The target is the iron-only hydrogenase system regulator from Halanaerobiales, and the sequence shown may be one domain of it.

Target sequence: MKTSNVMAILIDKRTNSAPKVQEILTTYGSIIETRLGIHETDDSQEEGLILLVLRDDKEEISNLADELKEVTGVKVNTMELKFHE

The site is formed mainly by two helical stretches. One runs from Lys20 to Ile31 and offers Glu23, Ile24, Thr27, Tyr28 and Ser30. The other, from Glu59 to Glu70, is rich in acid, with Glu59, Glu60, Asp66, Glu67 and Glu70 alongside Asn63 and Lys69. Val71, Thr72 and Lys75 lie just beyond it.

The binder is an antibody Fv, with a heavy chain (HC) and a light chain (LC), each numbered sequentially.

Starting design: VH: QVQLQQSGAELVKPGASVKLSCKASGYTFTRYAMHWVKQRPGQGLEWIGEIIIYNGKINYNQIFEGKATLTVDKSSTTAYLQLSSLTSEDSAVYYCARGPLVSKKLEYWGQGTSVTVSS VL: DIVMTQSPSSLTVTAGEKVTMTCKSSQSLLSDNGIRNHVTWYQQIPGQPPKLLIYWNTTRYSGVPDRFTGSGSGTDFTLTISSVQAEDLAVYYCQNYNDNTMTFGVGTKLELK

Predicted complex (target, then binder):
């Protein structure tokens, strides 16, 4: 059975929180398989979005989410996808 | 298994310096911060500061600035607390404790190192 | 710096009784994003290092019995032990944090008759 883990990170750019998010992601790099960033740094859009595909390590995924949720202006959702056995 | 193994008890004279060690094992050392906490005999807990391992950034409790110096050796996964200009007020047990990068919850603690400053 | 005032300084109770102790902070401990109170409780059994009991006010750390409950919000926080056991003889510390600092309360000593 294969489990896929996806995390969505929404950043309010008005809080200047992106550097702290980047620090956290750097330290969790060993569980990040794929990162997709949506950057519109010069547009009127006030939000940034990062999507992650994560290695199947439930404790580390939970730790990453918990640390990101400490950051002002950051919303985090994690999705676990698997087929029936 | 997470372990924090601290160096042995120290008996030192006033005015000297001492360097305490905390050897970490069983986890990715660079993902966390190491904290140091002082406890004088029969008294409460006093936060000294933290060092964020991956970049070496230090946050000191203001009252320990000039007294305490935090360092780390990533290759040996060891954190250090140096105390300078020792007085009797520095006689205490010193704990190292691991916390996450942002939240300051101290999940794992070393066994403590007793420092006794006597003339 | 945020001052943490713990009360009472000590308690003497009989095993099986319900115990409450309080921790009051000089400023709100609610995080900037409003989702967490940055208060943590530790247990220190005599001769041992402190152990994490409860973080974010209400979350029990792994392995902590469900008789330990954190409650409150803002500046007023309570640790409750619903039915005290002999092994609960300890000093209990509350702790706050922000981005740069943390401070501990002076502790509440729990004794059994």
């Amino acid at each position: 059975m294969k489990t896929s883990n996806v995390m969505a990170i929404l950043i309010d750019k008005r809080t200047n929180s992106a550097p702290k998010v980047q620090e956290i992601l750097t330290t969790y790099g060993s569980i990040i398989e794929t990162r997709l960033g949506i950057h519109e740094t010069d547009d009127s859009q006030e939000e940034g979005l990062i999507l992650l595909v994560l290695r199947d390590d439930k404790e580390e995924i939970s730790n990453l989410a918990d640390e990101l949720k400490e950051v002002t202006g950051v919303k985090v959702n994690t999705m676990e996808l698997k087929f029936h056995e | 298994q997470v372990q924090l193994q601290q160096s042995g008890a120290e008996l030192v004279k006033p005015g000297a310096s001492v360097k305490l060690s905390c050897k970490a094992s069983g986890y990715t050392f660079t993902r966390y911060a190491m904290h140091w906490v002082k406890q004088r005999p029969g008294q409460g807990l006093e936060w000294i500061g933290e060092i964020i391992i991956y970049n070496g950034k230090i946050n000191y409790n203001q009252i320990f600035e000039g007294k305490a110096t935090l360092t780390v050796d990533k290759s040996s996964t060891t954190a250090y607390l140096q105390l300078s200009s020792l007085t009797s007020e520095d006689s205490a047990v010193y704990y190292c404790a691991r916390g996450p990068l942002v939240s300051k919850k101290l999940e794992y603690w070393g066994q403590g190192t007793s420092v006794t400053v006597s003339s | 710096d945020i001052v943490m005032t713990q009360s009472p300084s000590s308690l003497t109770v009989t095993a099986g009784e319900k115990v409450t102790m309080t921790c009051k902070s000089s400023q709100s401990l609610l995080s900037d994003n409003g989702i967490r109170n940055h208060v943590t409780w530790y247990q220190q059994i005599p001769g041992q290092p402190p152990k994490l009991l409860i973080y974010w006010n209400t979350t029990r750390y792994s392995g902590v019995p469900d008789r330990f409950t954190g409650s409150g919000s803002g500046t007023d926080f309570t640790l409750t032990i619903s039915s005290v056991q002999a092994e609960d003889l300890a000093v209990y510390y509350c702790q706050n944090y922000n981005d740069n600092t943390m401070t501990f309360g002076v502790g509440t000593k729990l004794e059994l008759k």

At the outset, HC Arg31 reaches Thr27, Tyr28, Ser30 and Glu60, while the HC CDR3 loop lies along Glu67. On the other side, LC Arg36, His38, Trp56 and Tyr97 gather around Glu70. Structures and binding effects in this text are all inferred by computation; none has been observed in an experiment. Each step edits the running best, the most favorable design found so far.

## Step 1: LC Y97W

LC Y97W seems to diminish predicted affinity. Tyr97, in CDR-L1's neighbor CDR-L3, starts with a hydrogen bond to target Glu70. Trp97 still lies against Glu70 but no longer bonds to it, and HC Ser103 loses its own packing on the same residue. A likely reason is that tryptophan lacks the hydroxyl with which tyrosine can meet a charged acid. The running best keeps Tyr97.

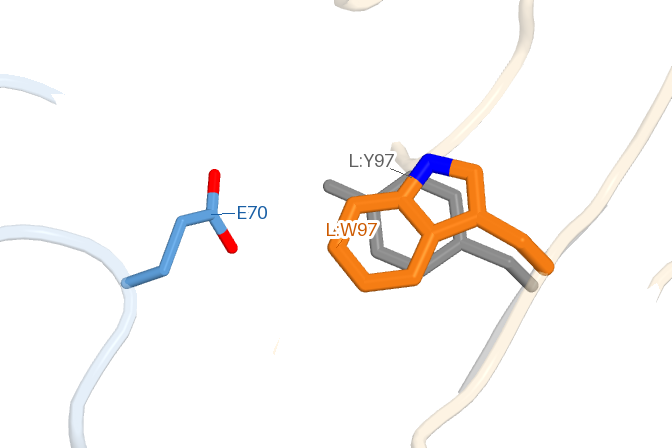
LC Y97W beside target Glu70, with the old side chain in gray, the new one in orange and the target in blue. Dashes in these pictures mark polar contacts in a single prediction; only those that persist from model to model count as bonds in the text.

## Step 2: HC S103T, LC D32H and LC I35L

The effect of HC S103T, LC D32H and LC I35L on predicted binding, judged against the running best, is an improvement. In CDR-H3, Thr103 keeps both of Ser103's hydrogen bonds to Glu67, one from the backbone and one from the side chain, but gives up packing on Glu70. In CDR-L1, residues 32 and 35 touch the target only slightly before and after.

The larger changes are elsewhere. HC Tyr32 now packs on Glu60 and hydrogen-bonds to Glu60 and Asn63, whereas LC Arg36 loses its contacts with Asp66 and HC Val102 leaves Ile24. Removing the negative charge of LC Asp32 may also suit an acidic site, but the three edits are not separated. All three are carried forward.

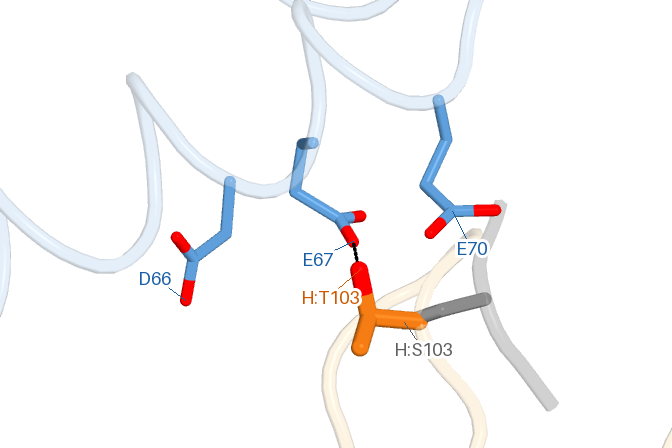
HC S103T near target Asp66, Glu67 and Glu70.

## Step 3: HC P100L and HC V102L

After HC P100L and HC V102L, the predicted affinity for the target is higher. Both residues sit in CDR-H3. Pro100 packs on Glu67 alone; Leu100 covers Asn63 as well. Val102 packs on Glu67 and Glu70, and Leu102 adds Ile24 while keeping the backbone hydrogen bond to Glu67.

Thr103 also gains a side-chain hydrogen bond to the backbone of Asp66, although Leu101 loses its packing on Thr27 and Lys105 its bond to Asn63. The larger nonpolar side chains probably cover more of the helix surface, but the share of each edit is unknown. Both join the running best.

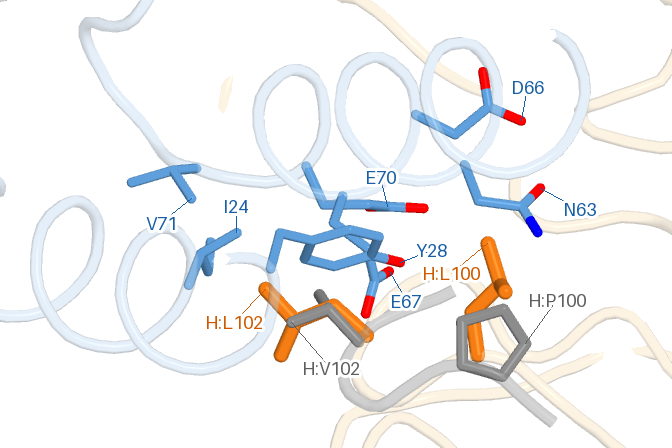
HC V102L and P100L near target Ile24, Tyr28, Asn63, Asp66, Glu67, Glu70 and Val71.

## Step 4: HC L100I and HC Y108S

Once HC L100I and HC Y108S are made, the interaction with the target is predicted to be severely undermined. Ile100 packs on Asn63 and Glu67 just as Leu100 does. Tyr108, at the far end of CDR-H3, packs on Glu59 and hydrogen-bonds to it; Ser108 has no lasting contact with the target.

HC Glu107 also loses its bond to Asn63, while Thr103 gains contacts with Glu70 that evidently do not compensate. The lost Tyr108 contacts look like the likelier cause, since serine is too small to replace an aromatic ring, but the pair is not separated. The running best retains Leu100 and Tyr108.

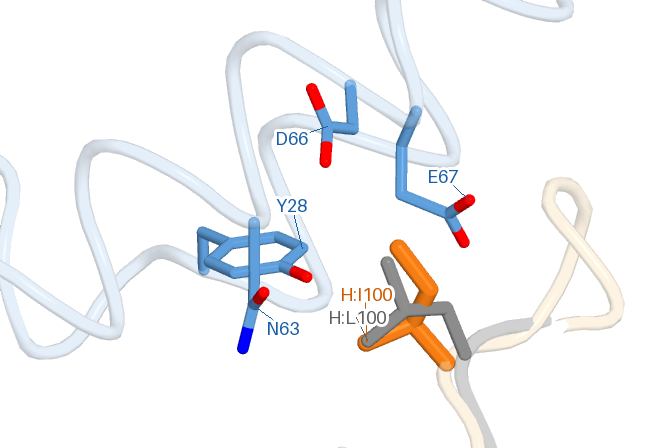
HC L100I near target Tyr28, Asn63, Asp66 and Glu67.

## Step 5: HC T28S and HC Y32E

Logged: HC T28S and HC Y32E. Predicted affinity for the target: much worsened. Both edits are in CDR-H1. Thr28 makes only slight contact with Ser30, but Tyr32 packs on Glu60 and hydrogen-bonds to Glu60 and Asn63.

The model finds no dependable placement for the edited binder, so its new contacts cannot be read. Glutamate at position 32 gives up the aromatic ring and would bring a negative charge towards Glu60, which plausibly accounts for much of the loss. Neither edit is kept.

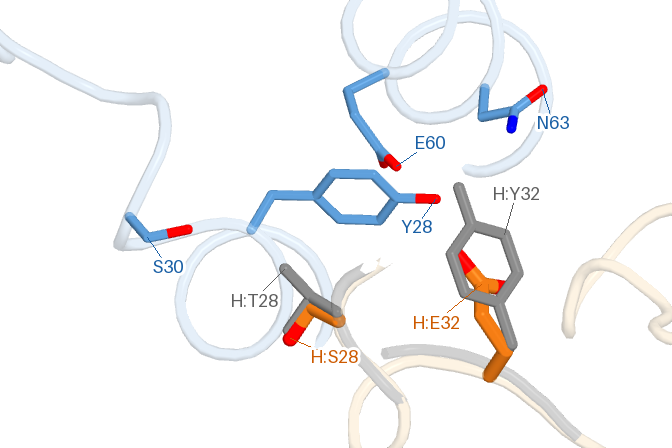
HC Y32E and T28S, laid onto the earlier design's pose, near target Tyr28, Ser30, Glu60 and Asn63.

## Step 6: HC T28S, HC Y108N and LC W56N

Together, HC T28S, HC Y108N and LC W56N seem to diminish predicted affinity greatly. Ser28 loses the slight contact of Thr28, and Asn108 has none of Tyr108's contacts with Glu59. In CDR-L2, Trp56 packs on Asp66, Lys69 and Glu70 and hydrogen-bonds to Glu70; Asn56 only grazes Glu70.

LC Arg36 gains salt bridges with Asp66 and Glu70, yet the prediction remains poor. The simplest inference is that small polar side chains cannot replace the surface of two aromatic ones, though the effects remain combined. The running best is unchanged.

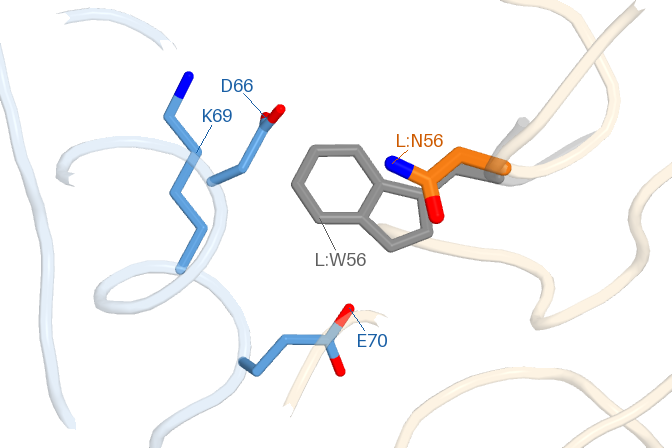
LC W56N near target Asp66, Lys69 and Glu70.

## Step 7: HC E107S and LC H38K

The effect of HC E107S and LC H38K on predicted binding, judged against the running best, is about neutral. HC Glu107 hydrogen-bonds to Asn63 but lies near Glu59, which carries the same charge. Ser107 loses the bond and the repulsion together. In CDR-L1, His38 hydrogen-bonds to Glu70, and Lys38 forms a salt bridge with it instead.

LC Tyr97 gains packing on Glu70 as HC Tyr32 loses packing on Glu60. Gains and losses may simply offset each other. The edits are not carried forward.

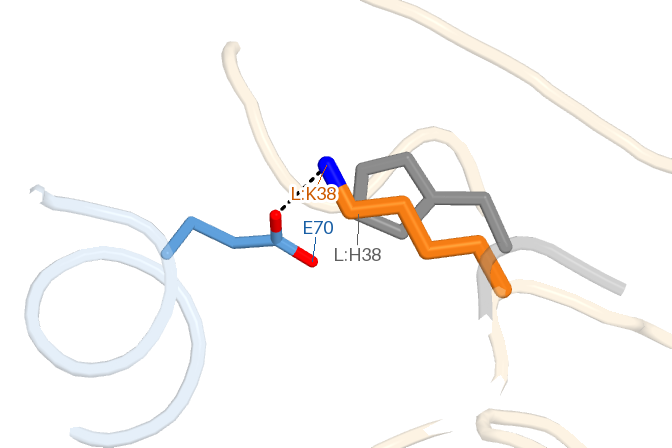
LC H38K beside target Glu70.

## Step 8: HC L102N

After HC L102N, the predicted affinity for the target is lower. Leu102 packs on Ile24, Glu67 and Glu70. Asn102 keeps the two glutamates and the backbone hydrogen bond to Glu67, and even gains a bond to Lys20, but it leaves Ile24. HC Glu107 also loses its bond to Asn63.

Here the edit stands alone, so the loss belongs to it. Asparagine is smaller in its nonpolar reach and costly to strip of water, which may outweigh the new bond. Leu102 stays.

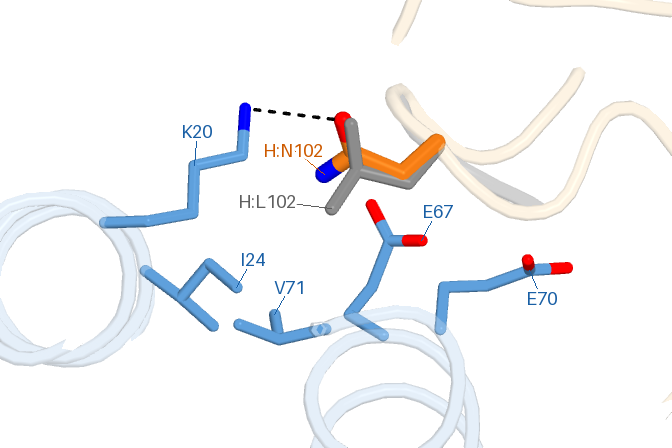
HC L102N near target Lys20, Ile24, Glu67, Glu70 and Val71.

## Step 9: HC L101N

Once HC L101N is made, the interaction with the target is predicted to be strengthened. Leu101, next door in CDR-H3, contacts the target only through its backbone, which hydrogen-bonds to Glu67. Asn101 keeps that bond and adds no other.

The contacts therefore do not explain the gain. One possibility is that a polar side chain is more at ease than leucine where it has no nonpolar partner on the target. Asn101 enters the running best.

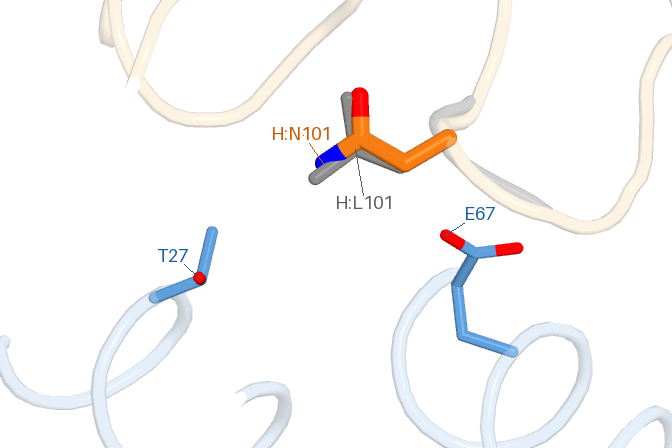
HC L101N near target Thr27 and Glu67.

## Step 10: HC R31S

Logged: HC R31S. Predicted affinity for the target: much worsened. In CDR-H1, Arg31 packs on Thr27 and Tyr28, hydrogen-bonds to Ser30 and to the backbone of Thr27, and forms a salt bridge with Glu60.

With Ser31 the predicted arrangement is no longer reliable. As a single edit, this ties the loss to position 31: serine is short and uncharged, so it cannot be expected to replace arginine's reach or its pairing with Glu60. Arg31 remains.

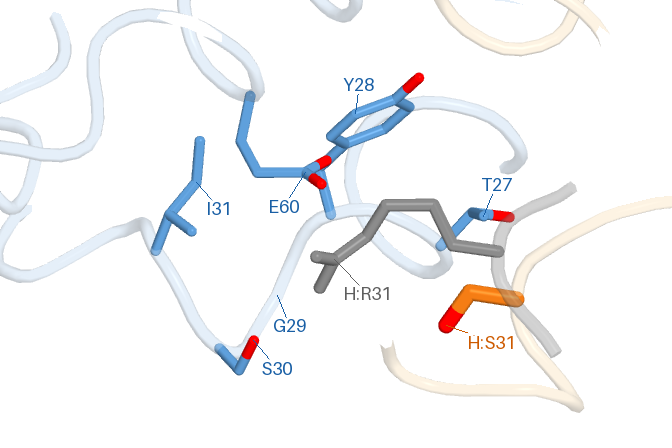
HC R31S, laid onto the earlier design's pose, near target Thr27, Tyr28, Gly29, Ser30, Ile31 and Glu60.

## Step 11: HC T30S and HC T103G

HC T30S and HC T103G together seem to diminish predicted affinity greatly. Thr30 touches Thr27 only lightly, and Ser30 makes no lasting contact. Thr103 has more to lose: its side chain hydrogen-bonds to Glu67 and to the backbone of Asp66, and its own backbone bonds to Glu67. Gly103 has none of these bonds and just brushes Glu70.

New packing by HC Tyr54 on Thr27 and LC Tyr97 on Glu70 does not make up the difference. Glycine has no side chain to bond with, a likely source of the loss, though T30S is not ruled out. Neither edit is kept.

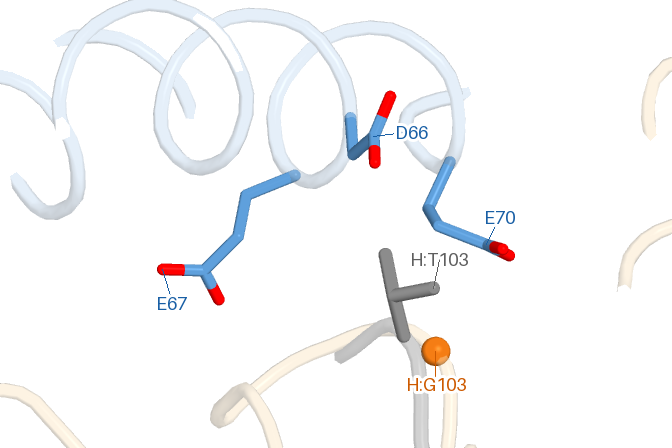
HC T103G near target Asp66, Glu67 and Glu70.

## Step 12: HC R31V and HC T103A

The effect of HC R31V and HC T103A on predicted binding, judged against the running best, is a large reduction. Val31 loses every contact of Arg31 and comes only slightly near Lys20. Ala103 loses the hydrogen bonds of Thr103 and, like glycine there, merely skims Glu70.

Neither replacement has a polar side-chain group, so neither can restore the lost bonds. The two effects cannot be divided here, although R31S alone was already costly. The running best stands.

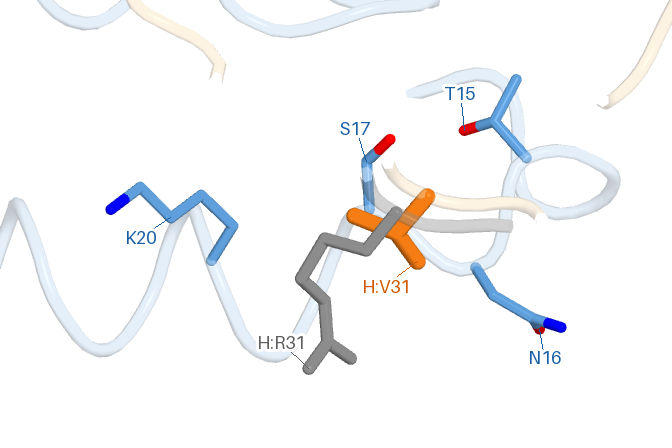
HC R31V, with the old binder laid onto the new pose, near target Thr15, Asn16, Ser17 and Lys20.

## Step 13: HC Y32I, HC Y54T and LC Y55E

After HC Y32I, HC Y54T and LC Y55E, the predicted affinity for the target is far lower. All three remove a tyrosine that meets an acid: HC Tyr32 at Glu60, HC Tyr54 in CDR-H2 at Glu23, and LC Tyr55, a framework residue, at Asp66.

No trustworthy pose emerges for the edited binder. Losing three aromatic hydroxyls plausibly explains the result, and Glu55 would also add a negative charge near Asp66, but no single edit can be blamed. The tyrosines stay.

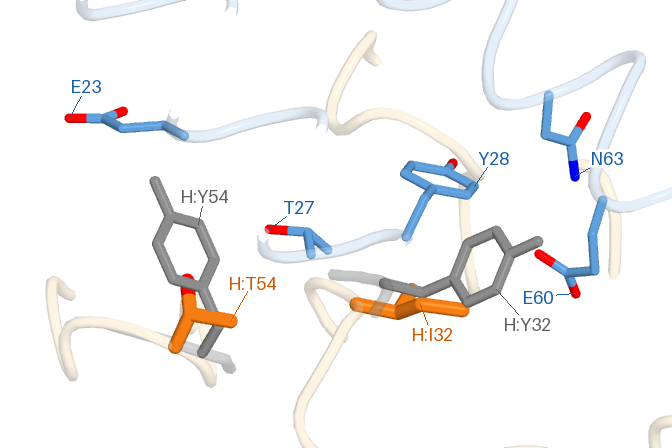
HC Y32I and Y54T, laid onto the earlier design's pose, near target Glu23, Thr27, Tyr28, Glu60 and Asn63.

## Step 14: HC R31A, HC Y32G and LC Y97F

Once HC R31A, HC Y32G and LC Y97F are made, the interaction with the target is predicted to be heavily undermined. Arg31 and Tyr32 together hold Thr27, Tyr28, Ser30, Glu60 and Asn63, and LC Tyr97 hydrogen-bonds to Glu70.

The modelled complex again fails to settle. Alanine and glycine offer almost nothing in place of a long cation and an aromatic ring, while phenylalanine lacks tyrosine's hydroxyl. The separate contributions stay unknown, and none of the edits is kept.

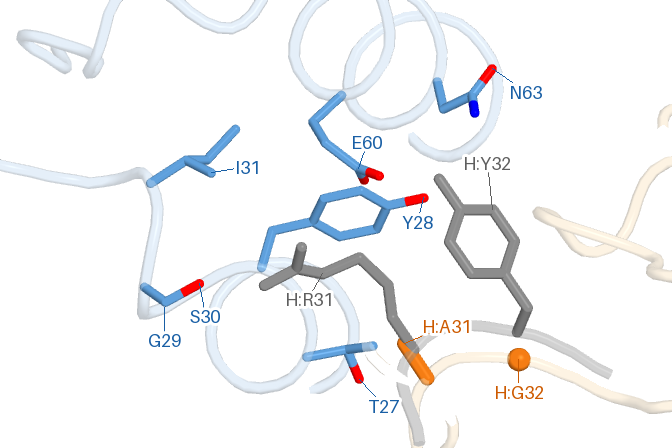
HC R31A and Y32G, laid onto the earlier design's pose, near target Thr27, Tyr28, Gly29, Ser30, Ile31, Glu60 and Asn63.

## Step 15: HC L100T, LC R36Y and LC Y55F

Logged: HC L100T, LC R36Y and LC Y55F. Predicted affinity for the target: much worsened. HC Leu100 packs on Asn63 and Glu67. LC Arg36 packs on Lys69 despite their like charges, and LC Tyr55 packs on Asp66 and hydrogen-bonds to it.

The variant has no dependable pose to compare. Threonine has less nonpolar surface than leucine, and phenylalanine cannot make tyrosine's hydrogen bond; either might contribute, as might the loss of Arg36. The running best is retained.

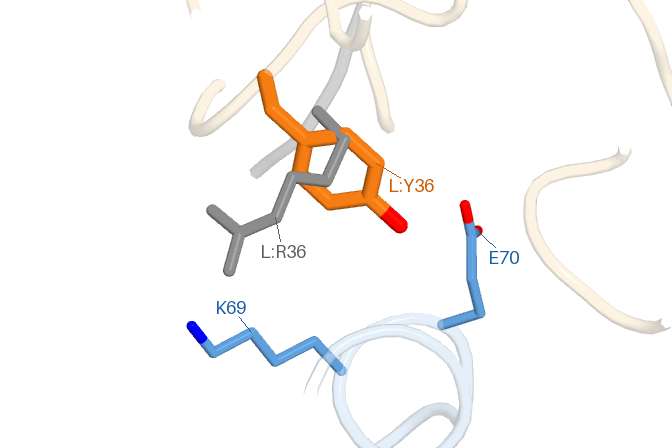
LC R36Y, laid onto the earlier design's pose, near target Lys69 and Glu70.

## What this target wants from a binder

The overall best is the design reached at step 9, carrying HC P100L, L101N, V102L and S103T with LC D32H and I35L. It is predicted to bind far better than the starting design.

Final design: VH: QVQLQQSGAELVKPGASVKLSCKASGYTFTRYAMHWVKQRPGQGLEWIGEIIIYNGKINYNQIFEGKATLTVDKSSTTAYLQLSSLTSEDSAVYYCARGLNLTKKLEYWGQGTSVTVSS VL: DIVMTQSPSSLTVTAGEKVTMTCKSSQSLLSHNGLRNHVTWYQQIPGQPPKLLIYWNTTRYSGVPDRFTGSGSGTDFTLTISSVQAEDLAVYYCQNYNDNTMTFGVGTKLELK

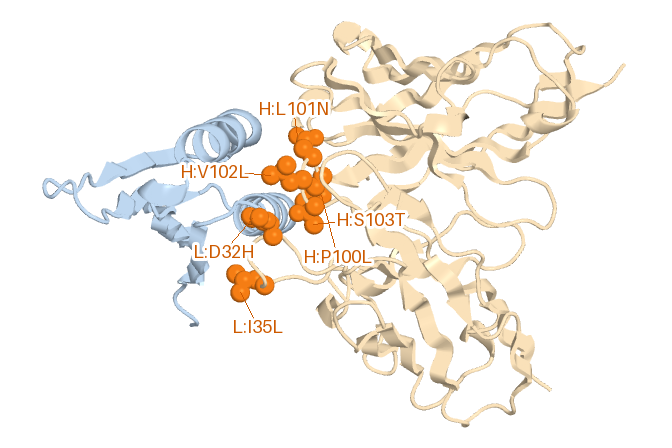
The whole final complex, with the target in pale blue, the binder in pale orange and the side chains that differ from the start as orange spheres.

The predictions favor a binder that answers an acidic helical surface with positive charge, hydroxyl-bearing aromatics and a close-fitting CDR-H3. HC Arg31 has the clearest support: serine alone is very costly, and valine and alanine appear only in poor combinations. A long, positively charged side chain suits its place beside Glu60.

HC Tyr32 and Tyr108 are best left as tyrosines facing Glu60 and Glu59, and LC Trp56 as a broad aromatic over Asp66, Lys69 and Glu70. Every replacement tried there does badly, but always alongside other edits. LC Tyr97 favors its hydroxyl near Glu70, since tryptophan alone is worse. The case for HC Tyr54 and LC Tyr55 is weaker, again because their edits were combined.

Within CDR-H3, the predictions favor leucine at 102 over asparagine, asparagine at 101 over leucine, and a side chain at 103 that can hydrogen-bond around Asp66 and Glu67. Leucine at 100 is a reasonable choice, though never tested alone. LC position 38 seems tolerant, as lysine there, paired with HC E107S, changes little.

What to avoid is trimming these anchors to small side chains, or placing new negative charge against the acidic helix.